Student: The target is an elongation factor EFG domain-containing protein from Ramlibacter.

Target sequence: MSFPAALTRDDMEALDTLDLLPLRQRVGATHGKPLAAGGHSLLDALSRPDRFRILRHGAGGQILARNGLALAEAQHLLRQAYGAAIAFGSPTVHTVTDRATGQVLAPLMFLRIAAPRAYRQDLVQLLARCSPQQGTASFEGNRVVVRAELPLARLIGLEREVLDRTEGAADVLCRLARYGPVPGHAGEGLRA

Starting minibinder: MSREEKVQELVDWAEAMSDDDLRARGLNDDDIRFLHRLFEKARKGEITNFDTQRLVRVARKMQQ

Computed backbone of the complex, before any changes:
């Protein structure tokens, strides 16, 4: 029996909720040792399904992560489990194809950063470099809260830089808002 | 095609294969037991998200 032709790879990933994990990274086995050789379920045991999945891919694997902090968590767990037996590839951004139009859609992320007011200028400067879209900054008590939407591709590494600049004092939320056209950001082409 | 229709396509595809066909595609006894429970749940409309995720993983295994 042939696999149903009506089901695309994107459909299969969405059914497994993998489209909610748009930040991806290959994991290679070094020195010829397969990642799964130590146990069939170890990669599943390392996965935290609401934040990241670790899937087999040949002799190595792939991390599928919700955001940069989740990717870092997955890398940490893999290092603890495999040590020097693994190497990480470059992070990539998952895209999907709109079936009706053939258009490539990329992940647009909602970002919220809350930190002590002393860090306001650092946060504004970081976001000015990363987002062409309007962000907002507000105060909630002694904290500044910055909100923005931006493509995932532009925020790779940003979460770590925010934590570094705020000396660990920031709360960073980064969530998939939607998949959208490349470069189809909401603010493009609009006049205020 | 709705999510439910996509899941039913996978269920129908898997249900069309005998246990020997399923084993030949790399499924173990746990996978096959899962599929048989899933076929019953599908008839009752009781497929969960957890079931769907496992079905997809089983389908990937059968495709290599």
């Amino acid at each position: 029996m042939s696999f149903p032709a009506a089901l695309t790879r994107d459909d299969m990933e969405a059914l497994d909720t993998l489209d909610l994990l748009p930040l991806r990274q290959r994991v290679g086995a070094t020195h010829g040792k397969p990642l799964a050789a130590g146990g069939h379920s170890l990669l599943d045991a390392l996965s935290r399904p609401d934040r990241f999945r670790i899937l087999r891919h040949g002799a190595g694997g792939q991390i599928l992560a919700r955001n940069g902090l989740a990717l870092a968590e997955a890398q940490h767990l893999l290092r603890q489990a495999y040590g020097a037996a693994i190497a990480f590839g470059s992070p990539t951004v998952h895209t999907v194809t709109d079936r009706a139009t053939g258009q490539v859609l990329a992940p647009l992320m909602f970002l919220r950063i809350a930190a002590p007011r002393a860090y306001r200028q650092d946060l504004v400067q970081l976001l000015a470099r990363c987002s062409p879209q309007q962000g907002t900054a507000s105060f909630e008590g002694n904290r500044v809260v910055v909100r923005a939407e931006l493509p995932l591709a532009r925020l790779i590494g940003l979460e770590r830089e925010v934590l570094d600049r705020t000396e660990g004092a920031a709360d960073v939320l980064c969530r998939l808002a939607r998949y959208g056209p490349v470069p189809g950001h909401a603010g493009e082409g609009l006049r205020a | 095609m709705s999510r439910e229709e996509k899941v039913q396509e996978l269920v129908d595809w898997a249900e069309a294969m005998s246990d020997d066909d399923l084993r030949a595609r790399g499924l173990n006894d746990d996978d096959i037991r899962f599929l048989h429970r899933l076929f019953e749940k599908a008839r009752k409309g009781e497929i969960t998200n957890f079931d769907t995720q496992r079905l997809v993983r089983v389908a990937r295994k059968m495709q290599q």

Tutor: All structures and outcomes here are computed predictions, with no measurement behind them.

Student: The first step combines R33→A, R43→Y and Q63→M in the binder. How does it fare?

Tutor: It ranks far worse than the start. Neither arginine in helix 3 has a steady target contact, while Q63 in helix 4 rests against target F3. The variant cannot be placed on the target with confidence, and no single mutation can be blamed. The start remains the parent sequence.

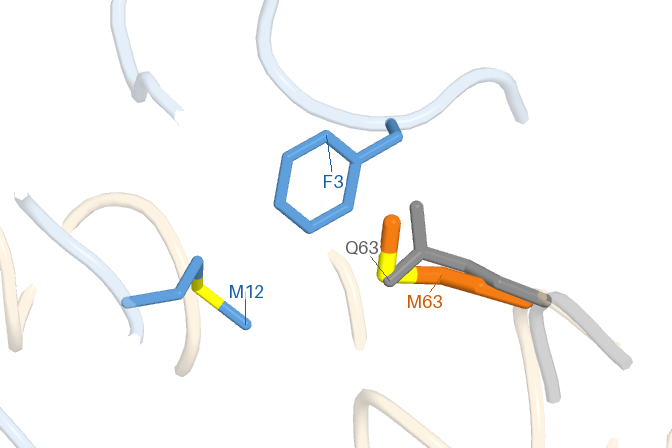
Q63→M near target F3 and M12, with the old side chain gray, the new one orange and target residues blue. In every panel, a dashed line is a polar contact in that particular model; the text counts only contacts that most of the models share.

Student: What about M1→E?

Tutor: Computed binding goes down. The binder's first residue lies against target A6, and the variant has no reliable pose. A charged glutamate may be a poor substitute for that nonpolar contact, at least in this sequence.

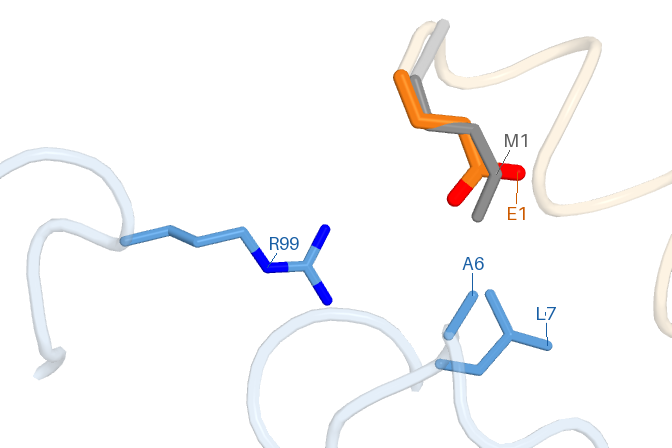
M1→E overlaid on the parent's pose, near target A6, L7 and R99.

Student: And K6→R, in helix 1?

Tutor: That is predicted to be very damaging. K6 forms a salt bridge with target D11 and lies along target L7 and L15. Arginine keeps the charge, yet no convincing complex emerges. Perhaps its broad, flat tip fits this spot less well than the slender lysine.

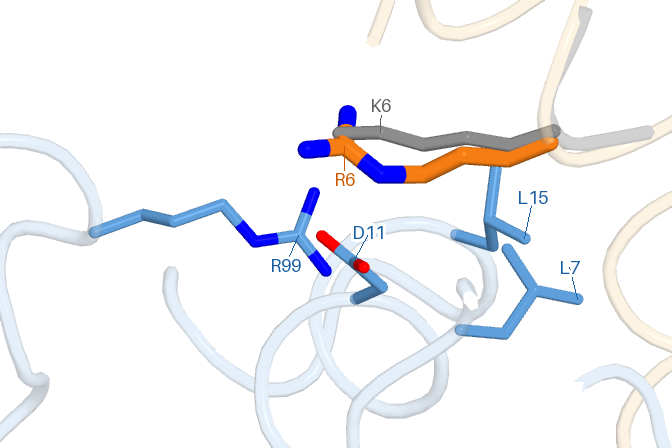
K6→R overlaid on the parent's pose, near target L7, D11, L15 and R99.

Student: What comes of W13→Y, R25→Y and R57→N?

Tutor: Together they are predicted to impair binding severely. W13 in helix 1 covers target M1, F3 and P4 and hydrogen-bonds to the backbone of target M1 and S2. R25 in helix 2 also bonds to the target M1 backbone, while R57 in helix 4 sits near the like-charged target R53. The new pose is uncertain. A disturbed hold on the target's N-terminus is plausible, but the mutations aren't separated.

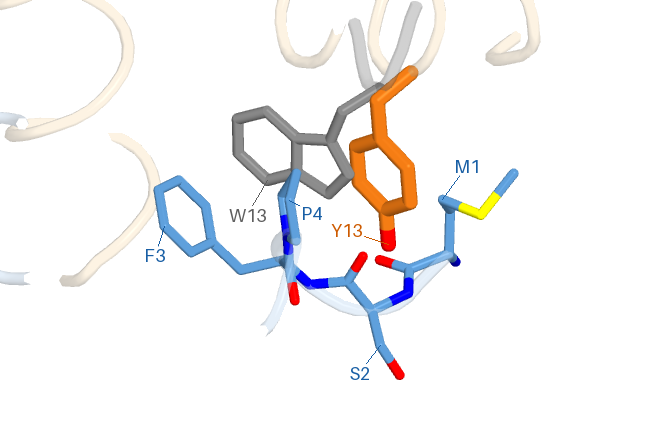
W13→Y overlaid on the parent's pose, beside target M1, S2, F3 and P4.

Student: How does K61→M do?

Tutor: It is predicted to be harmless, ranking about level with the parent sequence. Neither side chain at this helix 4 position makes a lasting target contact, which may be why the charge matters so little. The mutation isn't adopted.

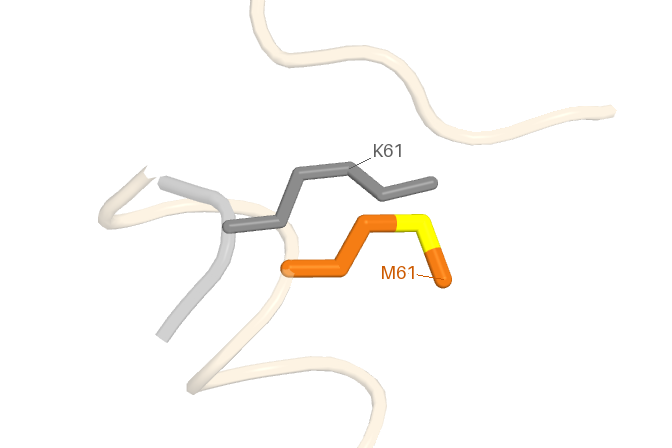
K61→M, with no target residue near enough to be drawn.

Student: What happens with L10→F, Q53→G and R60→M?

Tutor: Computed binding drops sharply, and there is no trustworthy pose. L10 in helix 1 nestles among target F3, L7 and M12. In helix 4, Q53 hydrogen-bonds to target T17 and R60 forms a salt bridge with target D16. Phenylalanine might crowd the hydrophobic patch, glycine can destabilize a helix, and methionine has no charge to pair with the aspartate. Any of these could contribute.

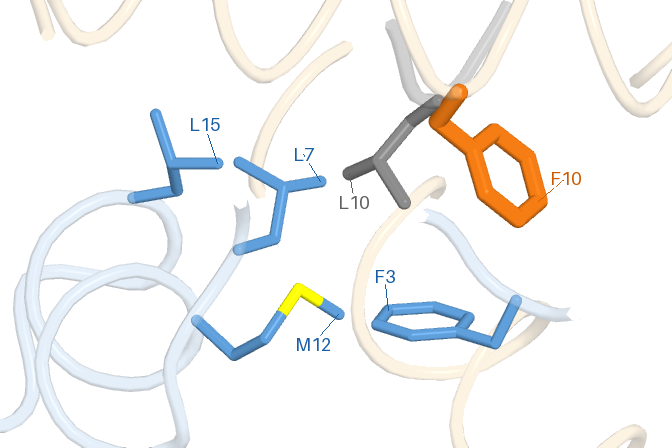
L10→F overlaid on the parent's pose, among target F3, L7, M12 and L15.

Student: And R3→W?

Tutor: It ranks much worse. R3 in helix 1 leans on target L15. Tryptophan might seem a natural partner for leucine, but the variant finds no dependable placement. The rigid ring may fit poorly where a flexible chain can adjust.

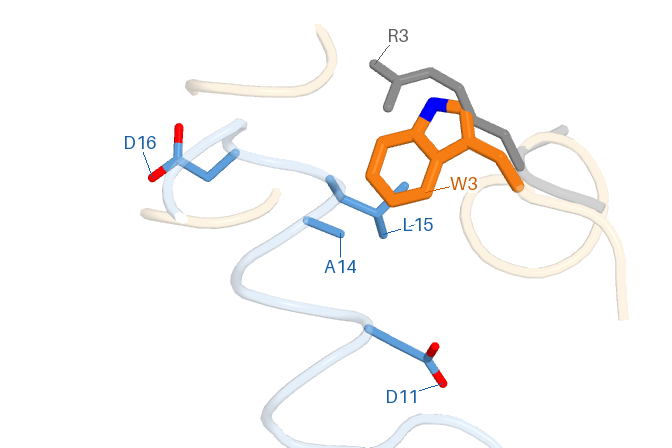
R3→W overlaid on the parent's pose, near target D11, A14, L15 and D16.

Student: What about M1→L, R3→Y and K6→R together?

Tutor: The set is predicted to be highly harmful. The original residues touch target A6, L7, D11 and L15, and the variant's pose is too uncertain to show what replaces those contacts. K6→R is very damaging alone, so we learn little about the other mutations.

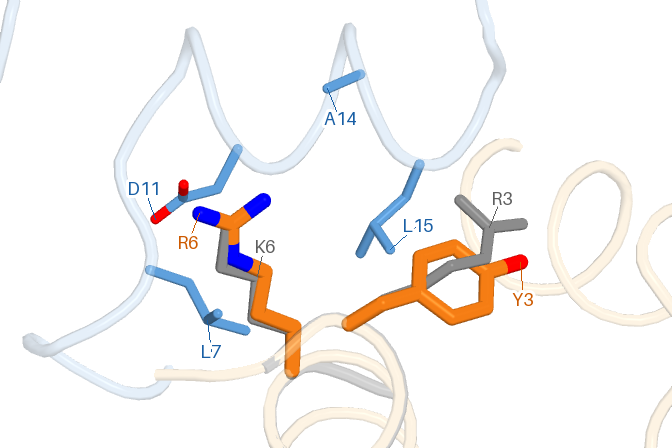
K6→R and R3→Y overlaid on the parent's pose, near target L7, D11, A14 and L15.

Student: How do E9→M, V56→A and K61→M fare?

Tutor: They rank better, and all three enter the parent sequence. In helix 1, M9 keeps the glutamate's contacts with target P4 and L7 and adds target A6, a nonpolar surface that should suit methionine. In helix 4, the smaller A56 stays against target L15 and D16 but no longer reaches target M12. M61 still has no steady partner.

The gain comes despite lost hydrogen bonds from W13, R25 and Q53 to target S2, M1 and T17, respectively. Since K61→M alone changes little, position 9 or 56 probably matters more, but neither is isolated.

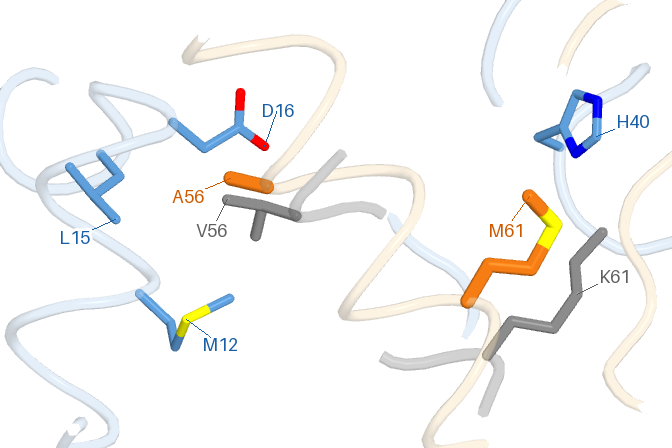
V56→A and K61→M, with target M12, L15, D16 and H40.

Student: On that new parent sequence, what do R57→S, M61→Q and Q63→F do?

Tutor: They are predicted to impair binding. R57 now forms a salt bridge with target D16, which the short serine only grazes. Q61 gains a hydrogen bond to target R56, and F63 reaches target M12 as well as F3, but binder L10 loses its own contact with that methionine. The losses may outweigh the additions, and the parent sequence stays.

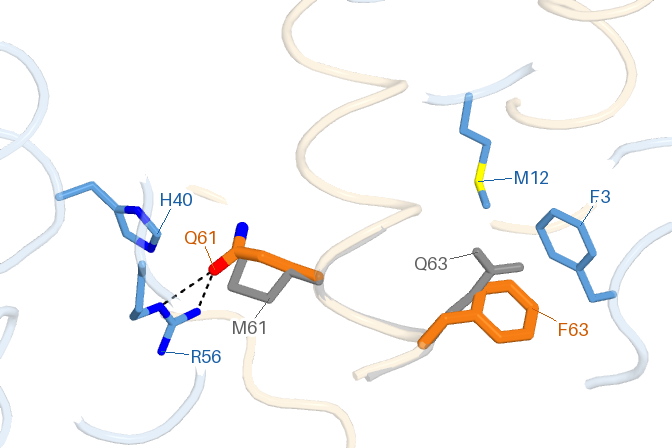
Q63→F and M61→Q near target F3, M12, H40 and R56, with the parent overlaid on the new pose.

Student: And K6→R in this background?

Tutor: Again it ranks far worse, with no credible pose. K6 still pairs with target D11 and touches target L7, and it now lies close to the positive target R99. The same result in two backgrounds suggests that lysine's shape matters along with its charge.

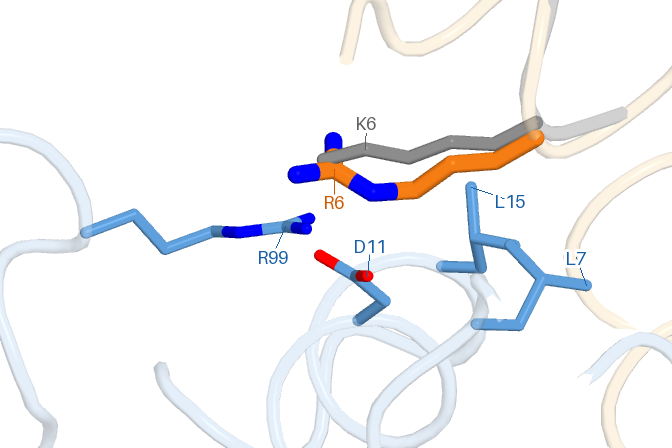
K6→R overlaid on the current parent's pose, beside target L7, D11, L15 and R99.

Student: What does Q53→D do?

Tutor: Computed binding falls steeply. Binder Q53 lies against target D16 and T17. The variant's placement is unresolved, but a shorter, negative side chain next to the target's aspartate would probably be repelled.

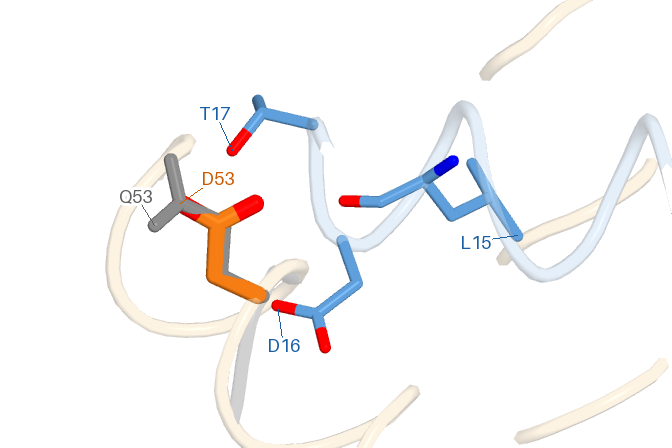
Q53→D overlaid on the parent's pose, near target L15, D16 and T17.

Student: How about W13→I?

Tutor: It is predicted to be severely damaging, leaving no well-defined complex. The tryptophan spreads across target M1, F3 and P4 and hydrogen-bonds to the target M1 backbone. Isoleucine offers neither the broad ring nor a side-chain donor, so being hydrophobic is apparently not enough here.

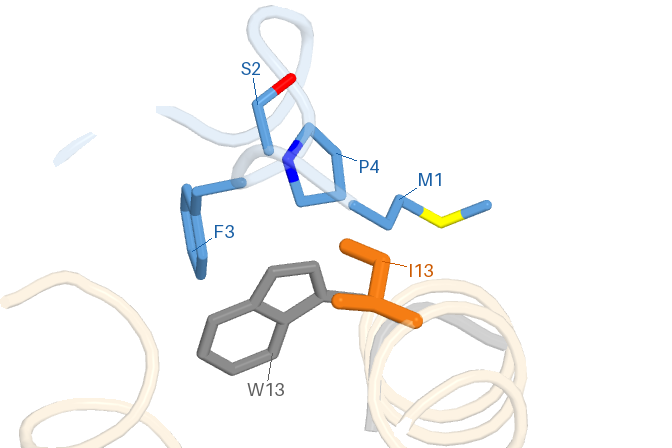
W13→I overlaid on the parent's pose, beside target M1, S2, F3 and P4.

Student: What is the result of K6→R, M9→V and R57→A?

Tutor: This step ranks much worse and gives no reliable pose. Valine has less reach than M9 toward target P4, A6 and L7, and alanine cannot keep R57's salt bridge with target D16. Still, K6→R could account for the drop by itself.

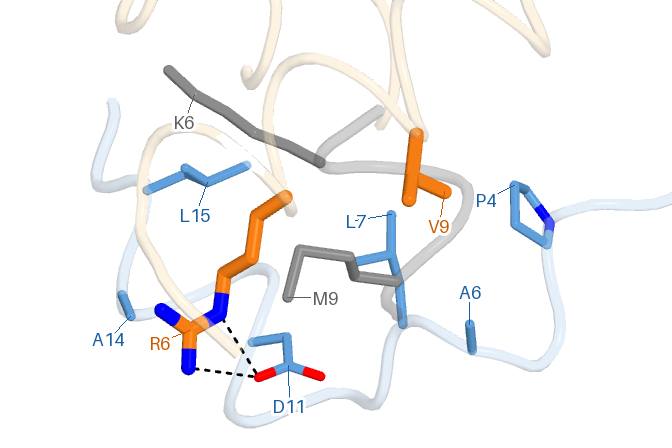
K6→R and M9→V, with target P4, A6, L7, D11, A14 and L15.

Student: And R57→Q?

Tutor: It is predicted to improve binding, and it joins the parent sequence. The arginine pairs with target D16 but also brings positive charge close to target R53. Glutamine still lies against the aspartate and hydrogen-bonds to it, and binder Q53 regains its hydrogen bond to target T17. The likely benefit is a polar contact kept without the nearby repulsion.

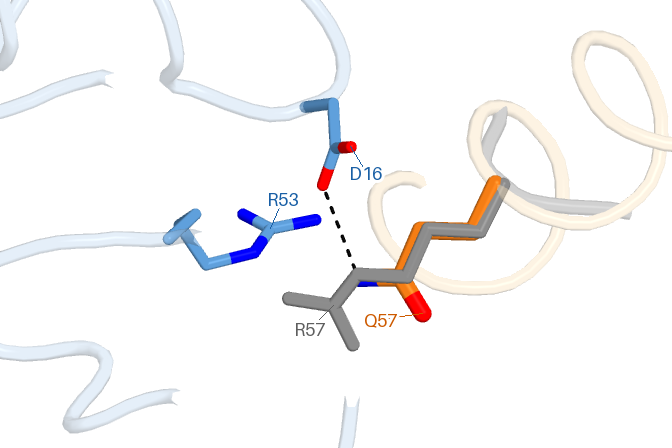
R57→Q beside target D16 and R53.

Student: What follows from M1→E, E4→K and L22→R?

Tutor: Computed binding goes up, and all three are carried forward. E1 trades the methionine's contact with target A6 for a salt bridge with target R99. Positions 4 and 22, in helices 1 and 2, have no steady target contact before or after. Elsewhere, binder D31 gains a hydrogen bond to target H40, and M61 settles against target G39.

The salt bridge is a tempting explanation, but M1→E alone ranks worse in the starting sequence. Its value may depend on the other mutations, and the credit belongs to the set.

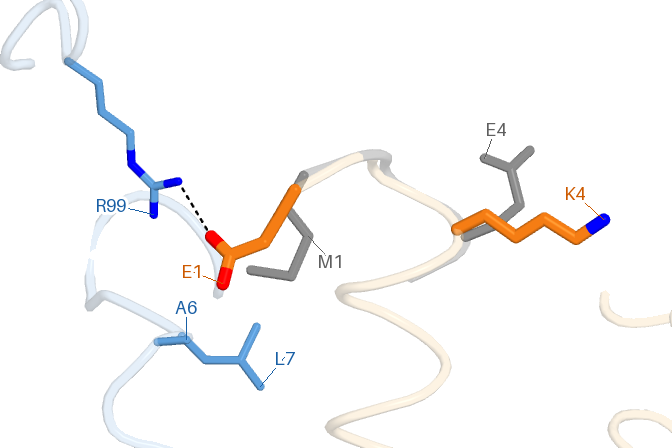
M1→E and E4→K, with target A6, L7 and R99.

Student: How do E1→K, Q53→M and A59→F do?

Tutor: They are predicted to be very harmful, and the pose becomes uncertain. Lysine would put a positive charge by target R99, and methionine cannot reproduce Q53's hydrogen bond to target T17. A59 in helix 4 just brushes target M12, where phenylalanine might be too large. Their separate effects are unknown.

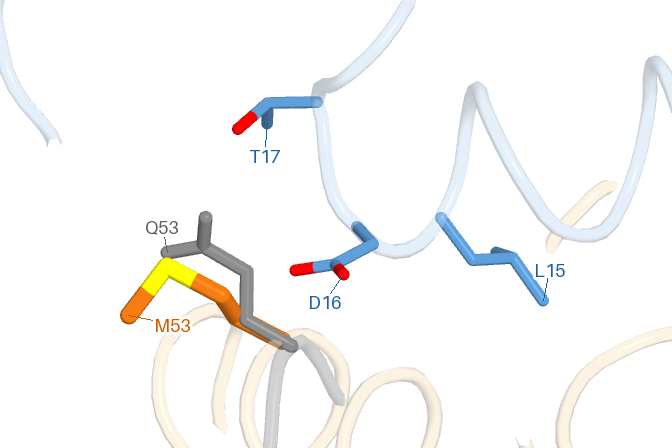
Q53→M overlaid on the parent's pose, near target L15, D16 and T17.

Student: And M9→I, N28→S and Q57→K?

Tutor: The combination ranks far worse. I9 touches target P4 and L7, where methionine touches A6 and L7. Serine at loop position 28 loses the asparagine's hydrogen bond to target H40, and K57 leaves target D16 for a salt bridge with target D44.

Binder D31 also lets go of target H40, M61 loses target G39, and W13's backbone partner shifts from target M1 to S2. The new salt bridge does not seem to make up for the contacts lost around target D16 and H40.

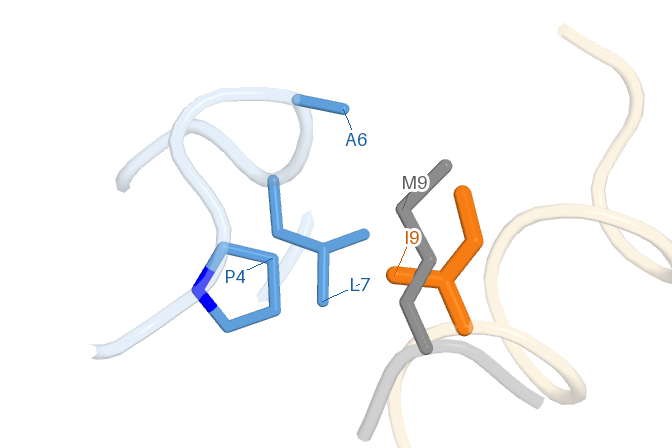
M9→I beside target P4, A6 and L7.

Student: Which design comes out best overall?

Tutor: The one carrying M1→E, E4→K, E9→M, L22→R, V56→A, R57→Q and K61→M. It ranks far better than the start, and its interface is predicted with confidence.

Final sequence: ESRKEKVQMLVDWAEAMSDDDRRARGLNDDDIRFLHRLFEKARKGEITNFDTQRLAQVARMMQQ

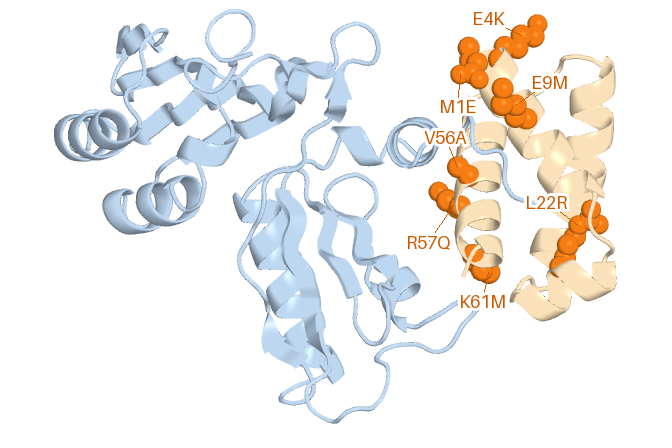
The whole final complex, with the target pale blue, the binder pale orange and side chains that differ from the start as orange spheres.

Student: So what does this target want from a binder?

Tutor: The predictions favor covering the target's nonpolar N-terminal stretch with binder helix 1. That means tryptophan at 13 for target M1, F3 and P4, and lysine at 6 for target D11. The best design also has M9 and L10 against target A6, L7 and M12, though neither position is varied alone.

Along helix 4, they favor neutral, hydrogen-bonding glutamines at 53 and 57 for target T17 and D16, with R60 supplying the salt bridge to that aspartate and a small A56 beside target L15. At the edges, binder E1 pairs with target R99, and binder N28 and D31 hydrogen-bond to target H40, although their individual worth is less certain.

The clearest things to avoid are arginine at 6, isoleucine at 13, aspartate at 53 and, judging from the starting sequence, tryptophan at 3. Positive charge at 57 also looks less favorable than glutamine, probably because target R53 is so close.